# Fitting a two-helix minibinder to an AraC effector-binding domain

The binder covers a largely hydrophobic surface, formed by strands and bordered by helices and loops, on an AraC effector-binding domain-containing protein from Corynebacterium.

Target: MTRDPITTSPAHIIVASRETVPVNRLQEYFDRAFTRAFEAVQSAGAQPAGPPRAYYFSPLTDVVDLAAGFPVAEEHAAAVEAAFPDLVHRIPESRVAVARHRGPYDQLGATWQEHTENVRQLGLQTGPVFWEEYVTMPTPEADPADMITDLYVTLA

Starting binder: DDDDDDDLSIILMILLTLFVMFSMFKKFYKEYAKDHGEDEAEDFMEDMEEFIKELLKVVEEFLK

Every structure and binding outcome here is computed, not measured. Each candidate carries replacements in the binder and is compared with the template, the best design so far.

## Beside the target's proline-rich loop

Q: How does Phe25Leu/Tyr32Arg affect binding strength?

A: Predicted strength falls sharply. Phe25 and Tyr32 both rest on target Pro140, and Tyr32 hydrogen-bonds to target Glu141. The candidate has no reliable pose; lost aromatic packing may be why, but neither replacement is isolated.

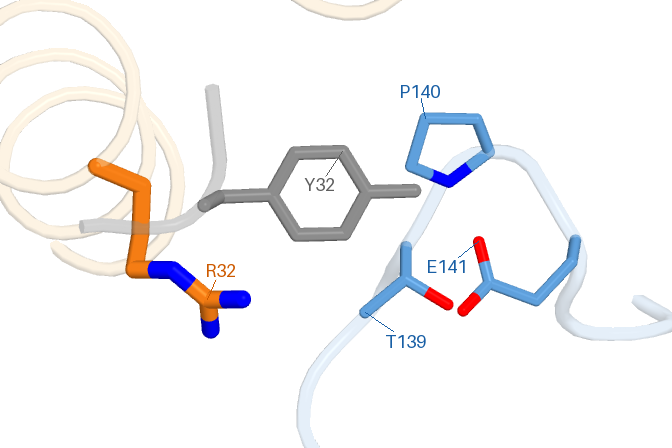
Tyr32Arg overlaid on the template's pose near target Thr139, Pro140 and Glu141, with the old side chain gray, the new orange and the target blue. Only one of the repeated predictions is pictured each time, with dashes for its possible hydrogen bonds; the text counts only contacts that most of the models share.

Q: Does Phe44Glu leave the target more firmly bound?

A: No, far less firmly, the model predicts. Phe44, on helix 2, covers target Pro138, Thr139 and Pro140. Glutamate yields no dependable pose, plausibly because a charge suits proline rings poorly.

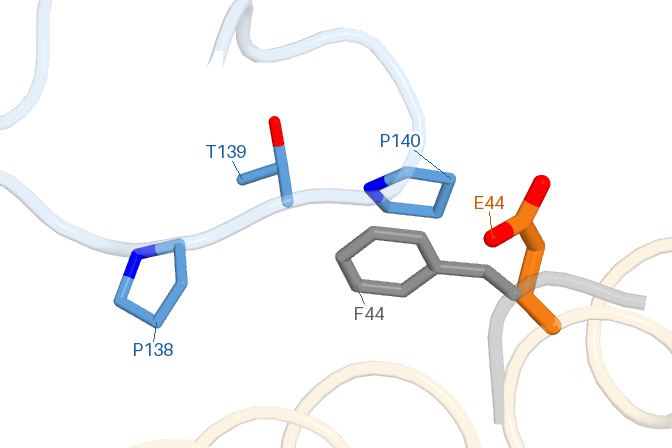
Phe44Glu beside target Pro138, Thr139 and Pro140.

## The middle of helix 1

Q: Does Thr17Tyr bind more tightly than the template?

A: No, predicted binding is essentially unchanged. Both side chains touch target Tyr105, Leu108 and Tyr134. Threonine's hydrogen bond to target Glu132 disappears, so it seems dispensable here. Thr17 stays.

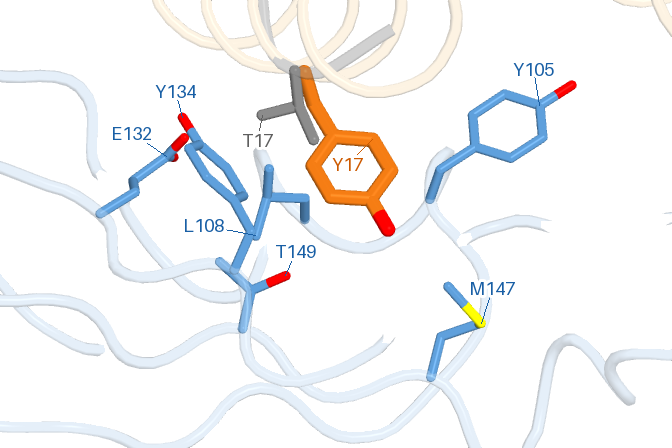
Thr17Tyr among target Tyr105, Leu108, Glu132 and Tyr134.

Q: After Val20Ile/Lys27Leu/Phe44Leu, is binding more or less avid?

A: Less avid, by prediction. Val20 sits against target Phe30, Phe34 and Tyr134, Lys27 grazes the helix bearing Phe34, and Phe44 covers the proline-rich loop. The candidate's pose is uncertain, and blame cannot be assigned.

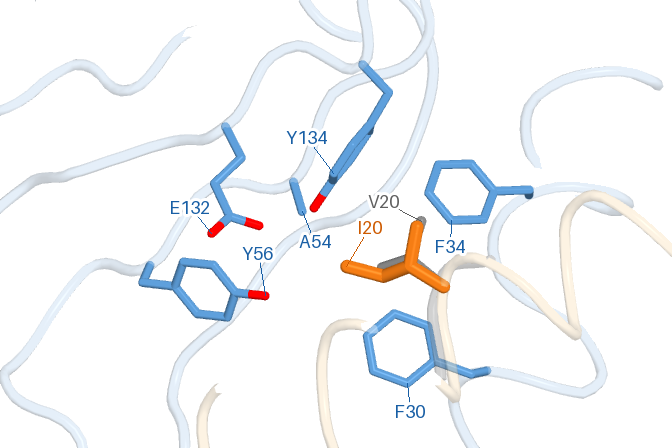
Val20Ile near target Phe30, Phe34 and Tyr134.

Q: What does Lys27Leu alone do to binding strength?

A: Predicted strength rises greatly. Lysine only brushes target Phe34, Thr35 and Phe38, whereas leucine settles against them, probably because an uncharged, branched chain suits aromatic neighbours. Binder Ser23 also gains hydrogen bonds to target Gln27 and Asp31. This becomes the template.

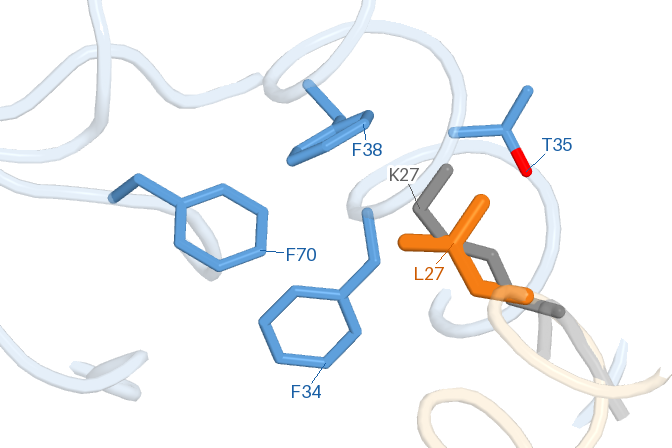
Lys27Leu facing target Phe34, Thr35 and Phe38.

Q: Is the target held more firmly with Phe25Lys?

A: No, much less firmly in the model, which finds no convincing pose. In this template Phe25 merely skims target Met137 and Pro138, so contacts hardly explain the loss. Its ring may support the binder's own fold.

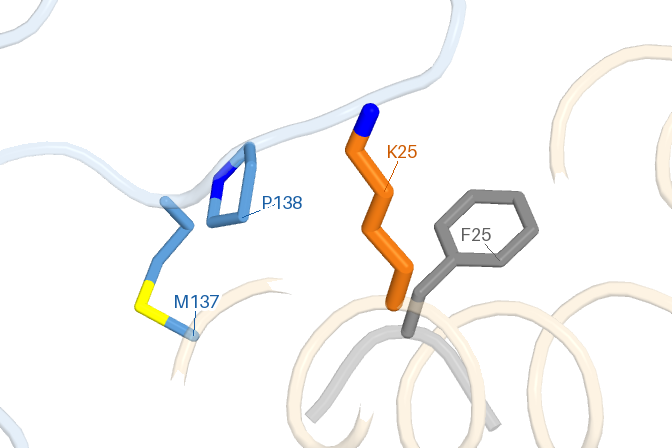
Phe25Lys near target Met137 and Pro138.

Q: Does Met13Leu tighten binding?

A: No, computed binding is about the same. Leucine keeps methionine's contacts with target Leu60 and Trp112 but gives up Phe130 and Glu132, suggesting that this extra reach matters little. Met13 stays.

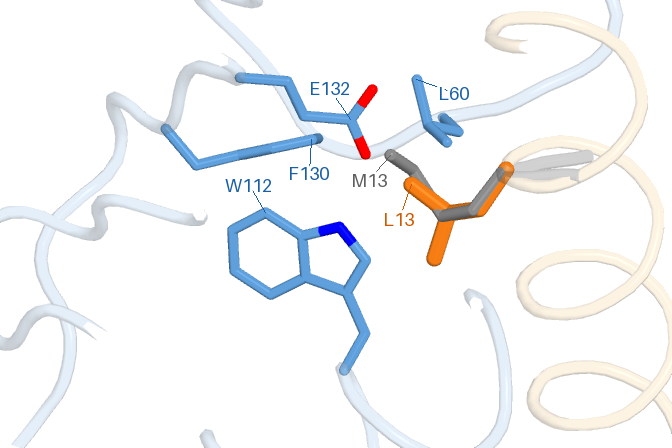
Met13Leu with target Leu60, Trp112, Phe130 and Glu132.

## Across both helices

Q: Does Thr17Glu/Val20Ala/Phe44Met bind more or less avidly?

A: Far less avidly, it is predicted, with no trustworthy pose. Glutamate could repel target Glu132, Thr17's hydrogen-bond partner. Alanine offers the target's aromatic rings less than valine, and methionine removes the ring covering the loop. Any could contribute.

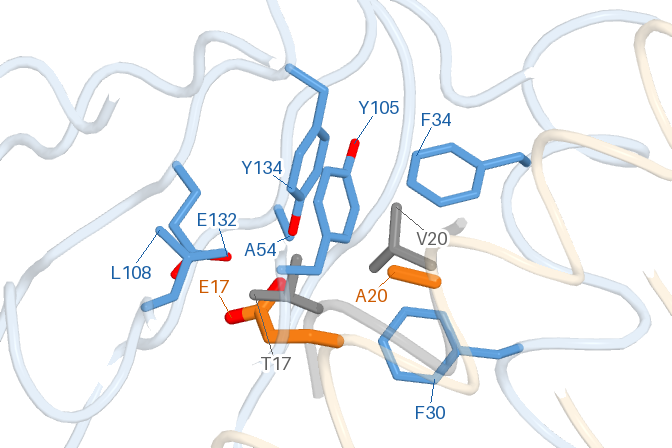
Thr17Glu/Val20Ala near target Phe30, Phe34, Glu132 and Tyr134.

Q: What is the impact of Phe19Arg on binding strength?

A: Modelled strength drops steeply. Arginine touches target Leu26, Gln27 and Phe30 as phenylalanine does, and even adds a hydrogen bond to Gln27. The contacts alone do not explain this; burying charge against nonpolar neighbours may be costly.

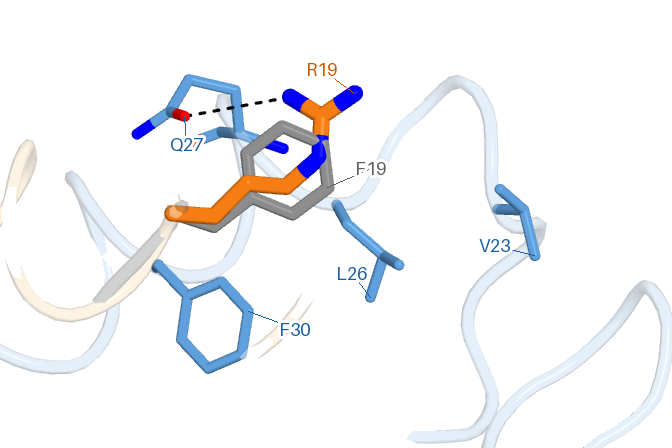
Phe19Arg beside target Val23, Leu26, Gln27 and Phe30.

Q: Would Lys26Pro/Phe44Trp/Leu63Tyr grip the target more firmly?

A: No, the predicted grip is far weaker, and no clear pose emerges. Proline removes Lys26's salt bridge to target Asp31 and may break helix 1. Bulkier rings replace Phe44 at the loop and Leu63 beside target Asp62. Their separate effects are unknown.

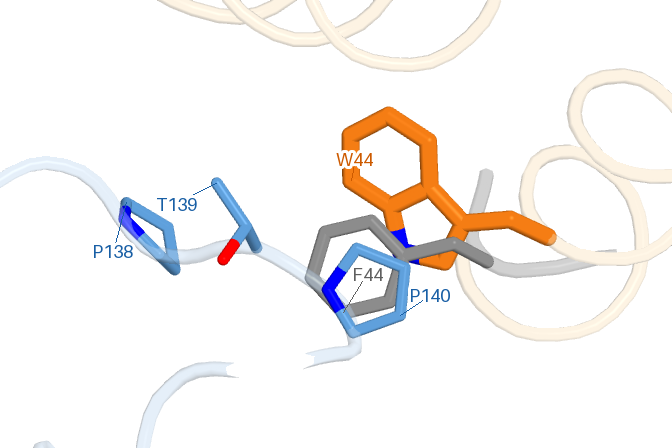
Phe44Trp overlaid on the template's pose at target Pro138, Thr139 and Pro140.

Q: Is Ile10Tyr/Phe28Val/Val59Met a tighter binder?

A: No, it is expected to be much weaker. Tyr10 keeps isoleucine's contacts with target Gly109 and Gln113 and adds Ala110, while position 59 still only grazes target Val23. Valine loses Phe28's packing against target Phe38, a possible but unproven cause.

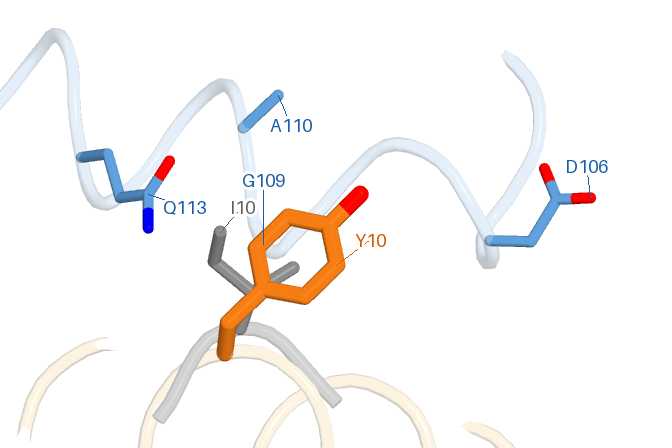
Ile10Tyr near target Asp106, Gly109, Ala110 and Gln113.

## The start of helix 1

Q: With Leu8Phe/Ile14Asn, is the target bound more or less avidly?

A: More avidly, the prediction suggests. Leu8 has no lasting target contact, but phenylalanine reaches target Thr61. Ile14 simply leans on target Asp106, whereas asparagine also hydrogen-bonds to the backbone of Asp106, Leu108 and Gly109. An amide suits exposed backbone, though either replacement could supply the gain. Both enter the template.

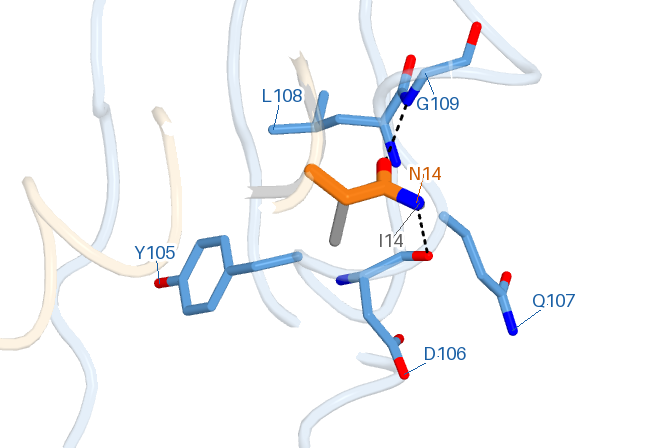
Ile14Asn alongside target Asp106, Leu108 and Gly109.

## Around target Pro138 and Glu141

Q: How does binding strength respond to Met21Ala/Phe44Leu?

A: Computed strength declines sharply. Met21 spans target Tyr105, Tyr134 and Pro138, but alanine reaches only Tyr105. Leu44 keeps target Pro140 while losing Pro138 and Thr139. Both withdraw from Pro138, so thinner packing there is a likely explanation.

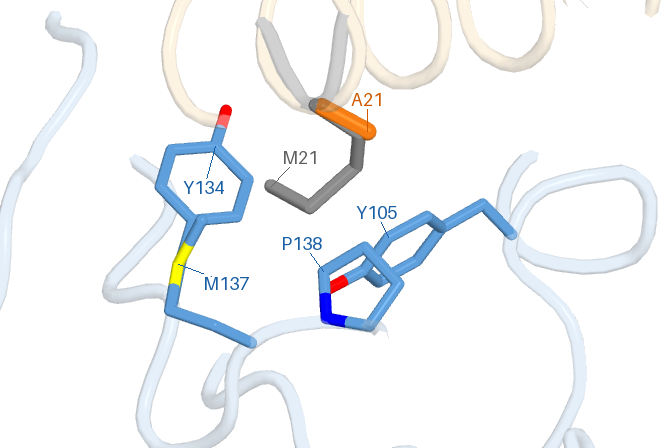
Met21Ala with target Tyr105, Tyr134, Met137 and Pro138.

Q: Does His36Phe/Glu40Lys/Met45Leu give a firmer hold?

A: Yes, the predicted hold is firmer. His36 hardly meets target Glu141, whereas phenylalanine lies across Thr139, Pro140 and Glu141. Glu40 puts a like charge near Glu141; lysine forms a salt bridge instead. Position 45 has no consistent target contact either way. Packing and charge pairing may both help, and all three replacements join the template.

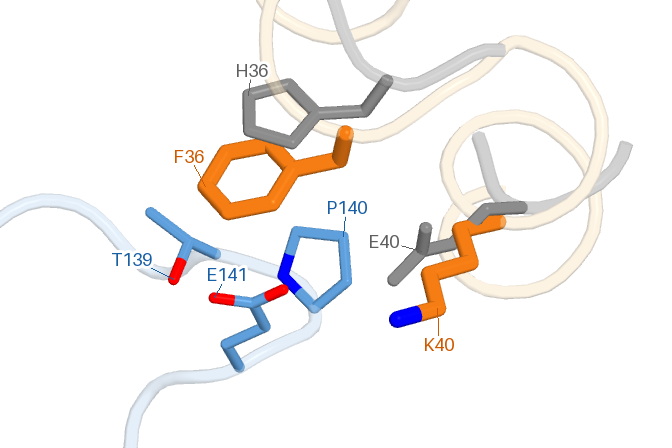
His36Phe/Glu40Lys at target Thr139, Pro140 and Glu141.

## Near target Val23 and Leu60

Q: Does Leu55Ala/Glu60Met bind the target more tightly?

A: No, modelled binding is much the same. On helix 2, position 55 makes no regular target contact before or after. Glu60 brushes target Asn24, and methionine brushes Val23 too. Both sites seem peripheral, and the template stands.

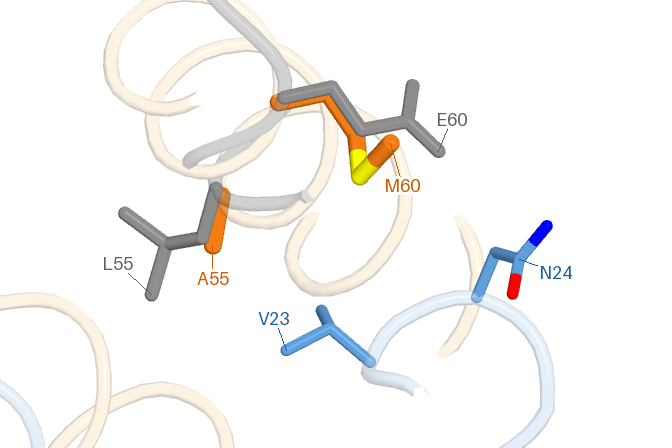
Leu55Ala/Glu60Met with target Val23 and Asn24.

Q: After Met13Gln/Val20Ile, is binding more or less avid?

A: Apparently neither, as predicted binding holds level. Glutamine keeps methionine's contacts with target Leu60, Gly109 and Trp112 and adds a hydrogen bond to Glu132, perhaps offsetting the cost of burying an amide. Isoleucine meets the same target rings as valine. Neither is kept.

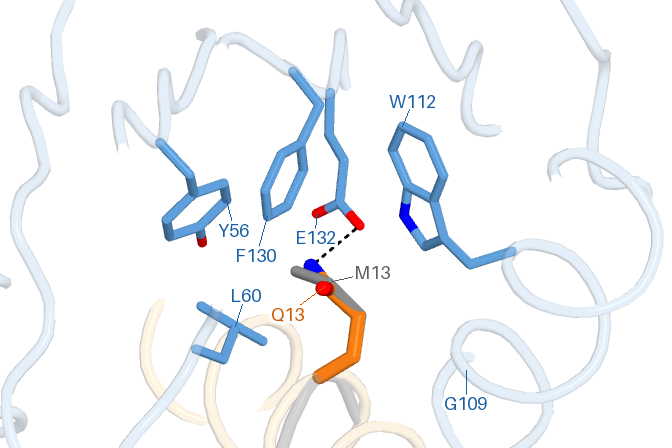
Met13Gln among target Leu60, Gly109, Trp112 and Glu132.

## What this target wants

The best design carries Leu8Phe/Ile14Asn/Lys27Leu/His36Phe/Glu40Lys/Met45Leu and is predicted to bind far better than the starting binder, with a confidently modelled interface.

Final binder: DDDDDDDFSIILMNLLTLFVMFSMFKLFYKEYAKDFGEDKAEDFLEDMEEFIKELLKVVEEFLK

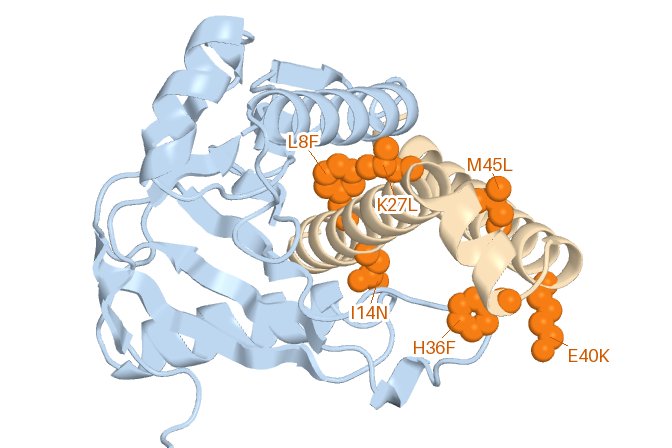
The final complex, with the target pale blue, the binder pale orange and replaced side chains as orange spheres.

The predictions favor a nonpolar face on helix 1. Binder Leu12, Leu16, Phe19, Val20, Met21 and Met24 cover the target's hydrophobic centre, and leucine at 27, against target Phe34 and Phe38, gives the clearest single gain. Binder positions 13 and 17 allow some variety.

At the target's proline-rich loop, they favor Phe44 and, as part of a combined change, an aromatic at 36 and a positive charge at 40 facing target Glu141. Asn14, bonding to target backbone, is favored together with Phe8.

They disfavor the charged replacements tried at binder positions 19, 25 and 44, and shrinking Met21 and Phe44 together. An added hydrogen bond alone does not ensure better predicted binding.